Nanobody variants against a lipoyl-binding domain

The surface that the nanobody covers is a patch of short strands and adjoining loops, where acidic side chains sit among polar and nonpolar ones. It belongs to a lipoyl-binding domain-containing protein from Pseudomonadota, and the sequence used may be just one domain of that protein.

Target: MSEIRIPEDCWDDDSEGAISTWYFDDGDKVESGDVVCEVMNEKVSTEITAPASGLLKIAVPAETPVKKGAVIASVSS

Starting nanobody: QLQLVESGGGLVQAGGSMRLSCAASRNIIFFVVGWHRQAPGKQRELVAKIFLFSTDYADSVKGRFTISRDNTKNTVYLQMNSLKVEDTAVYYCAAYLAVDNVEYWGQGTQVTVSS

The predicted pose of the binder on its target:
Amino acid sequence: MSEIRIPEDCWDDDSEGAISTWYFDDGDKVESGDVVCEVMNEKVSTEITAPASGLLKIAVPAETPVKKGAVIASVSS
Amino acid sequence: QLQLVESGGGLVQAGGSMRLSCAASRNIIFFVVGWHRQAPGKQRELVAKIFLFSTDYADSVKGRFTISRDNTKNTVYLQMNSLKVEDTAVYYCAAYLAVDNVEYWGQGTQVTVSS
Repeated sequence: MSEIRIPEDCWDDDSEGAISTWYFDDGDKVESGDVVCEVMNEKVSTEITAPASGLLKIAVPAETPVKKGAVIASVSS
Repeated sequence: QLQLVESGGGLVQAGGSMRLSCAASRNIIFFVVGWHRQAPGKQRELVAKIFLFSTDYADSVKGRFTISRDNTKNTVYLQMNSLKVEDTAVYYCAAYLAVDNVEYWGQGTQVTVSS
């Protein structure tokens, strides 16, 4: 199982952001390197990629507050 | 395309309260939405803005004005309390997506504070 996190350097302050779009559904198969979602705060938008291949388990739905470093999903084979 | 329609302006005595509404034609949850005002002979200034769960205010209105949002109605509000004559202005709602530079503006609503 590999965790998917919002990178700690995703934006330059301690503000919360949100996932604007999930590109896959919970339970979908993903491949390593696939762009799985887009996250944003007031200033930036960043694509997040899958770190491994397997089944995506979404932990944080879109439009929910998130902080940098938060686990937003996992990939299990 | 996003359309913004302001309402709630009018005449109010100093010390009074007023609530402005900005109705959007679609979901604005990921937009930065702000209230701006322009008094006669002055430059337009940002009064308050809201993005997701964060708000920010001009120093001149802190403690008196509150911006809020109802996402089920695609509407952003400005609650204005303890109004002063210097708050007299046309108030505009504006919105933009955080990562692009396209700004959408309403036509404005007049707020007049009399002594």

Every structure and every effect on binding here is computed, not measured. Each round makes its replacements in the best design so far, the incumbent, and is judged against it. Numbering runs sequentially along each chain and follows no antibody convention.

Round 1. K49I/V99L is a poorer predicted binder than the start. The replacements remove a positive charge from CDR2 and enlarge a nonpolar side chain in CDR3. Neither design can be placed reliably on the target, so contacts cannot explain the difference. The start remains the incumbent.

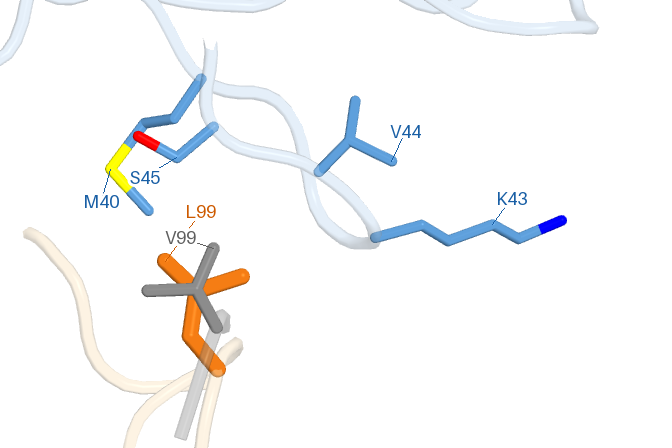
V99L near target M40, K43, V44 and S45, with the old side chain in gray, the new one in orange and target residues in blue. These views use one predicted model apiece and draw its polar contacts as dashes; the text follows the consensus of the predictions, so the two can differ.

Round 2. F53E/V99R comes out far ahead in the prediction, and both replacements are carried forward. The nanobody now takes a defined position. In CDR2, E53 lies against target P65, while in CDR3, R99 rests on target M40 and forms a salt bridge with target E38. Arginine plausibly suits this spot because it offers both a long nonpolar stem and a charged tip, but its contribution cannot be separated from that of F53E.

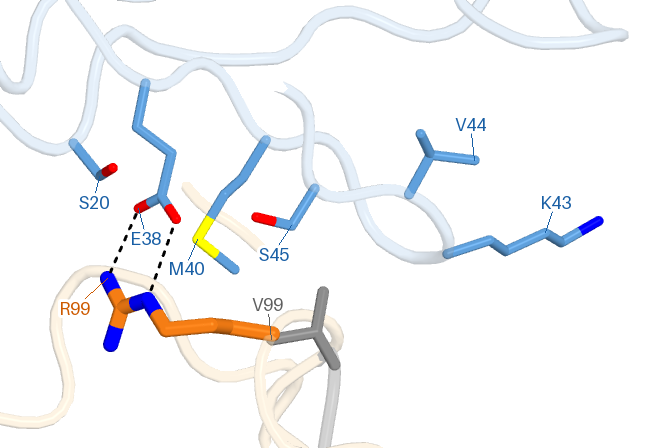
V99R with target S20, E38, M40 and S45.

Round 3. E53D/L97F/R99F is strongly disfavored by the calculation. In the incumbent, E53 meets target P65, and L97 and R99 both lean on target M40. The variant has no dependable binding geometry. Aromatic rings may crowd the methionine, and phenylalanine cannot pair with target E38 as arginine does.

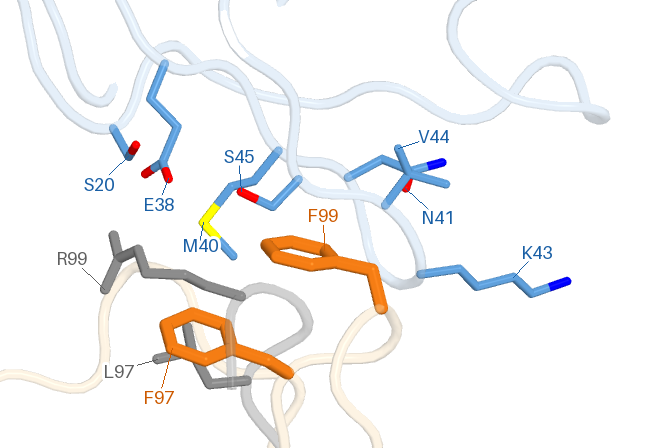
R99F and L97F laid onto the incumbent's pose, near target E38, M40, K43 and V44.

Round 4. I29A/F31D/A98L is expected to hurt greatly. Beforehand, I29 in CDR1 touches target E63, F31 has no consistent partner, and A98 in CDR3 sits against target K43 and V44. Afterwards the placement is uncertain. Lost surface at binder position 29 or excess bulk at 98 could be responsible, as could the new charge at 31.

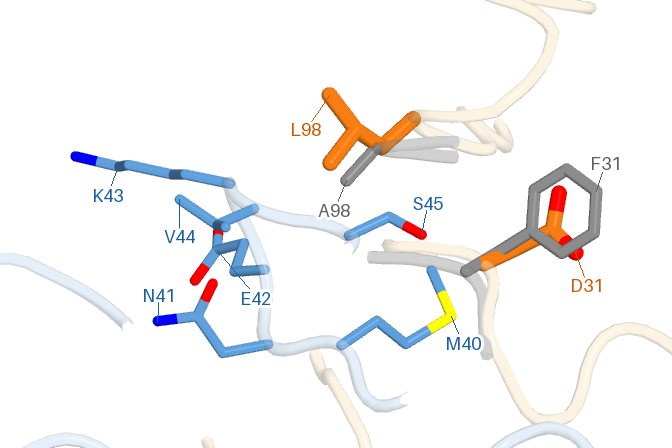
A98L and F31D beside the target stretch from M40 to S45.

Round 5. E53W/A98D falls far behind in the prediction. The incumbent's contacts, E53 with target P65 and A98 with target K43 and V44, give way to an unresolved complex. Tryptophan may be too large for its site, and aspartate would bring a negative charge toward a target loop that carries E42 as well as K43.

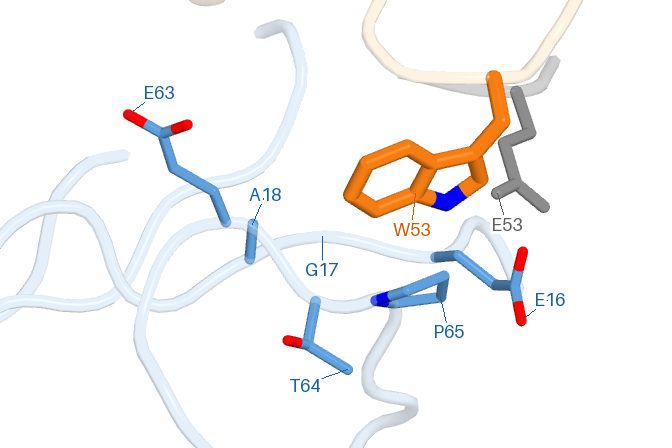
E53W with target E16, G17, A18 and P65.

Round 6. The calculation heavily disfavors I29N/K49F. In the incumbent, K49 of CDR2 forms a salt bridge with target E42, which phenylalanine cannot do, and I29 offers target E63 a nonpolar surface that asparagine lacks. The variant finds no convincing position. The missing charge pair is a likely contributor, though it is not tested alone.

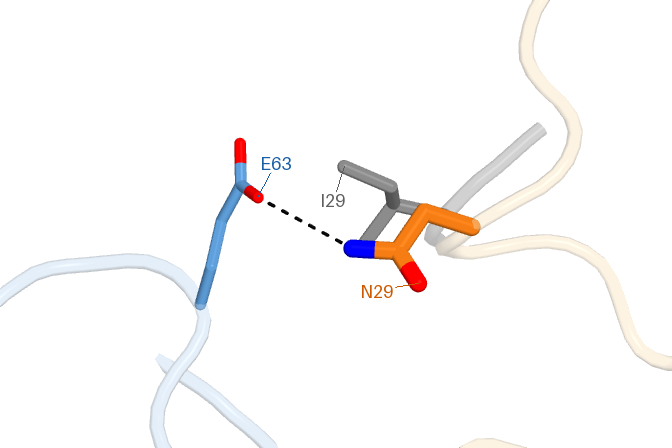
I29N next to target E63.

Round 7. I29T/L52F is a much poorer predicted binder. T29 keeps the contact that isoleucine makes with target E63. In CDR2, L52 lies over target G17 and A18, whereas F52 meets A18 and E63. The ring may fit less closely than leucine against these small target residues, although so modest a shift does not fully explain so large a drop.

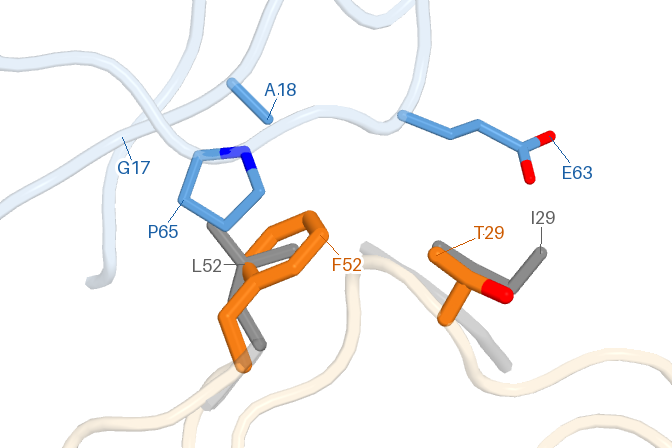
L52F and I29T with target G17, A18, E63 and P65.

Round 8. I29K/E53K is computed to be very unfavorable. K29 stays against target E63 and adds a salt bridge to it. However, K53 gives up target P65 without finding another steady partner, and binder F30 loses touch with target I19. The new charge pair apparently does not make up for the lost packing, even on an acidic target.

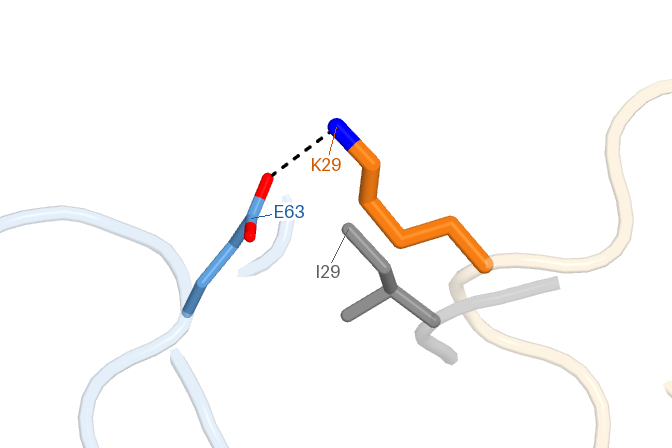
I29K next to target E63.

Round 9. I29L/A98V comes out behind in the prediction. L29 still meets target E63, and V98 adds target E42 to alanine's contacts with K43 and V44. Elsewhere, binder R99 comes off target M40, and binder E53 ends up near the like charge of target E16. The extra bulk may nudge the nanobody into a less favorable position.

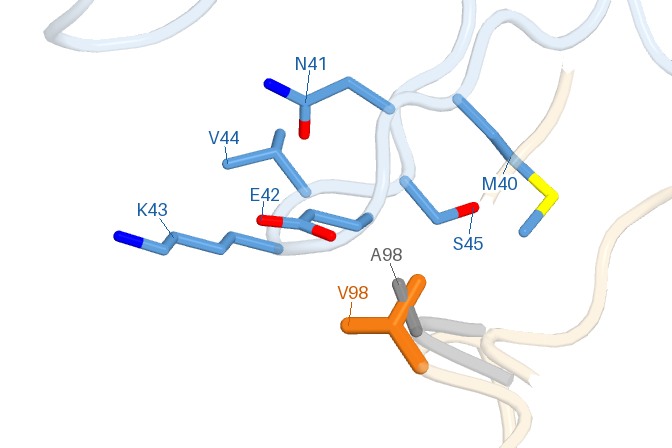
A98V with target M40, E42, K43 and V44.

Round 10. F51L/Y96F/R99K is expected to hurt badly. In the incumbent, F51 of CDR2 covers target N41 and E42, Y96 of CDR3 only grazes target E42 and K43, and R99 spans target E38 and M40. Each replacement is fairly conservative, yet together they leave no trustworthy complex. The flat surfaces of F51 and R99 may matter beyond hydrophobicity and charge.

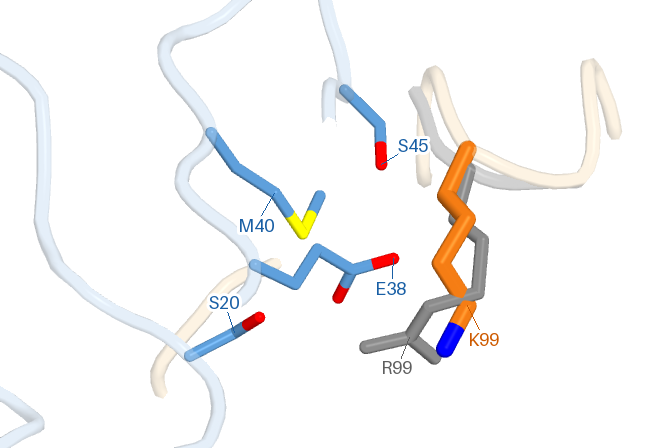
R99K laid onto the incumbent's pose, with target S20, E38, M40 and S45.

Round 11. L52V/E53M/R99S trails the incumbent by a wide margin in the prediction. V52 merely brushes target A18 and E63, where leucine covers G17 and A18. S99 loses the salt bridge and only skims target E38, M40 and S45. M53 keeps target P65, and binder F51 gains target M40, so the shortened side chains at 52 and 99 are the likelier cause.

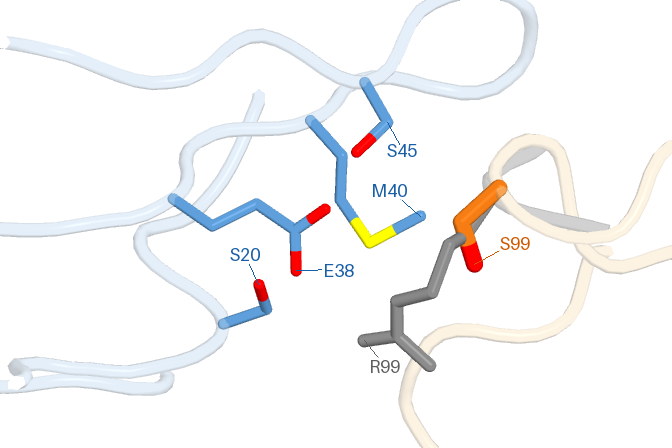
R99S with target S20, E38, M40 and S45.

Round 12. L97Y/A98R is sharply disfavored by the calculation. L97 on target M40 and A98 on target K43 and V44 both become larger and more polar, and the binding mode is no longer clear. Arginine could be repelled by the target lysine, but crowding would also fit the results with leucine, aspartate and valine at binder position 98.

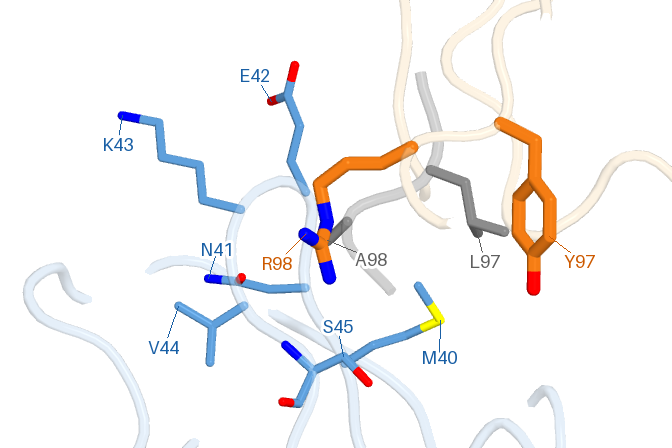
A98R and L97Y beside the target stretch from M40 to S45.

Round 13. F30L/E53S/L97D is a better predicted binder and becomes the incumbent, with R99 retained. S53 trades glutamate's contact with target P65 for hydrogen bonding to target E16, partly through backbone. Binder S54 now bonds to that glutamate in the same way, and binder L52 also settles against it. A small, neutral hydroxyl side chain plausibly lets CDR2 approach this acidic loop. In CDR1, L30 keeps target S20, M40 and E63 but gives up phenylalanine's reach to A18 and I19. D97 hardly reaches target M40, where leucine rests on it, and R99 loses its salt bridge to target E38. The new hydrogen bonds seem to outweigh these losses, though no replacement is isolated.

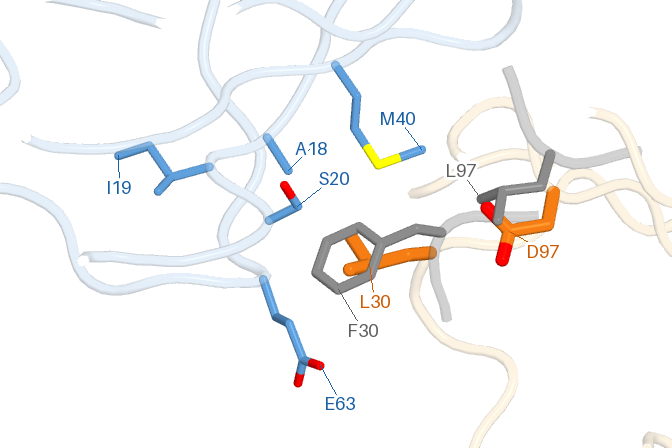
F30L and L97D with target A18, I19, S20, M40 and E63.

Round 14. L52W/R99H lands far behind the new incumbent in the prediction. L52 nestles among target E16, G17, A18 and P65, and R99 still lies on target M40. The variant cannot be positioned with any certainty. Tryptophan may overfill the leucine site, while histidine lacks the reach of arginine.

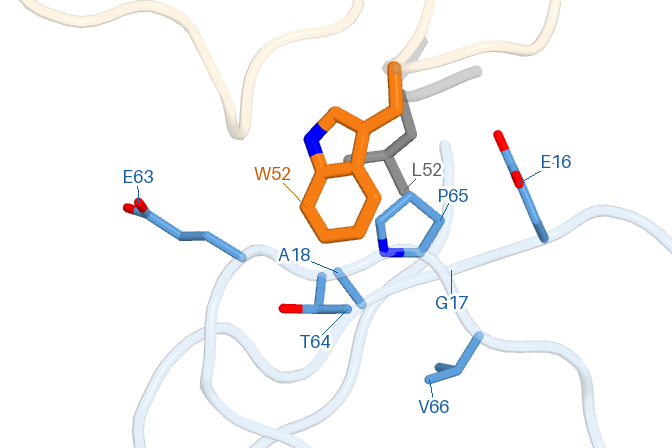
L52W laid onto the incumbent's pose, near target E16, G17, A18 and P65.

Round 15. L52D/S54R is computed to be highly unfavorable. It replaces both the leucine that covers target E16, G17, A18 and P65 and a serine that hydrogen-bonds to E16, and no settled complex emerges. Aspartate would probably be repelled by that glutamate. Arginine has the complementary charge but may be too long to fit where serine does.

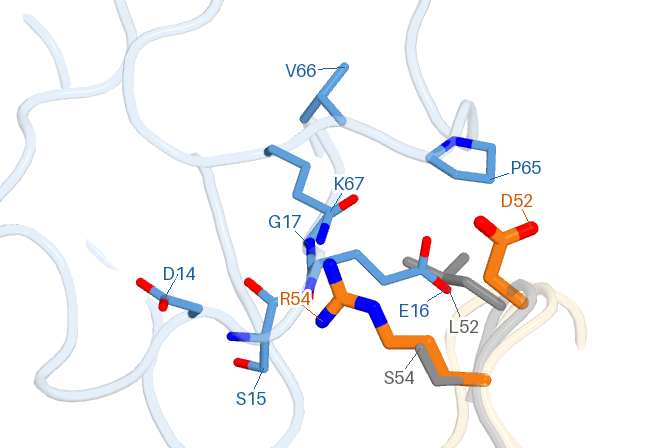
L52D and S54R laid onto the incumbent's pose, near target D14, E16, G17 and P65.

Round 16. L30V/L52D/Y96D gives a far poorer predicted binder. Its placement is again unreliable, so only the old contacts offer clues. Valine shortens the side chain that reaches target S20, M40 and E63, D52 puts an acid where leucine meets target E16, and D96 adds another where tyrosine grazes target E42 and K43. L52D is shared with the previous round, which casts suspicion on it without proving it responsible.

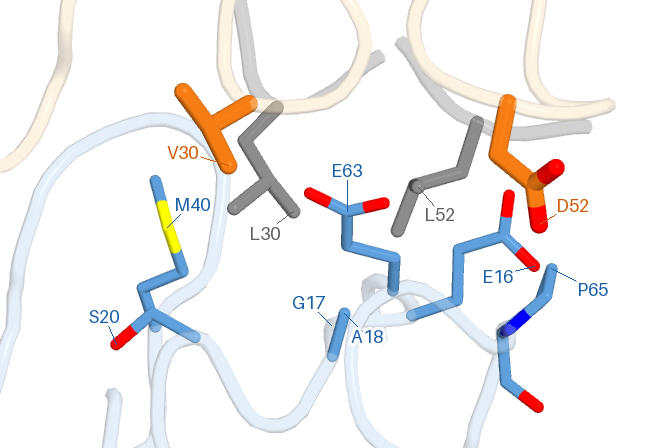
L52D and L30V laid onto the incumbent's pose, near target E16, A18, S20, M40 and E63.

The best design of the series is the round 13 variant, which differs from the start by F30L/F53S/L97D/V99R. It is a far better predicted binder than the start, and its interface is modelled with moderate confidence.

Final nanobody: QLQLVESGGGLVQAGGSMRLSCAASRNIILFVVGWHRQAPGKQRELVAKIFLSSTDYADSVKGRFTISRDNTKNTVYLQMNSLKVEDTAVYYCAAYDARDNVEYWGQGTQVTVSS

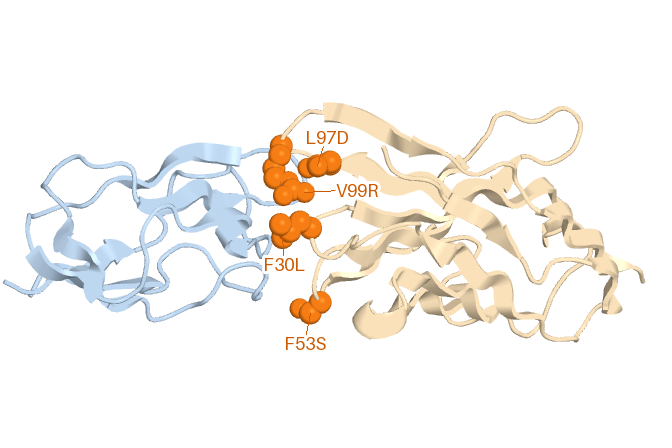
The whole final complex, with the target in pale blue, the binder in pale orange and the side chains that differ from the start as orange spheres.

Because replacements always come in groups, the preferences at single positions are inferences. In CDR2, the predictions favor serines at 53 and 54 to hydrogen-bond with target E16, and leucine at 52 to cover target E16, G17, A18 and P65. They also favor keeping F51 over target M40, N41 and E42, and K49 paired with target E42. In CDR1, aliphatic side chains carry the contact: I29 on target E63, L30 on target S20, M40 and E63, and the unvaried V32 on target E42. In CDR3, the preference is for a small alanine at 98 against target K43 and a long arginine at 99 on target M40. The best design does without a salt bridge to target E38 and tolerates aspartate at binder position 97.

The predictions argue against enlarging binder position 98, placing aromatic rings at 97, removing the charge at 49, or making 52 larger, smaller or acidic. Nor do they reward simply adding positive charge to face this acidic target. They favor side chains whose size fits the surface, with small, neutral hydrogen-bonding groups facing target E16.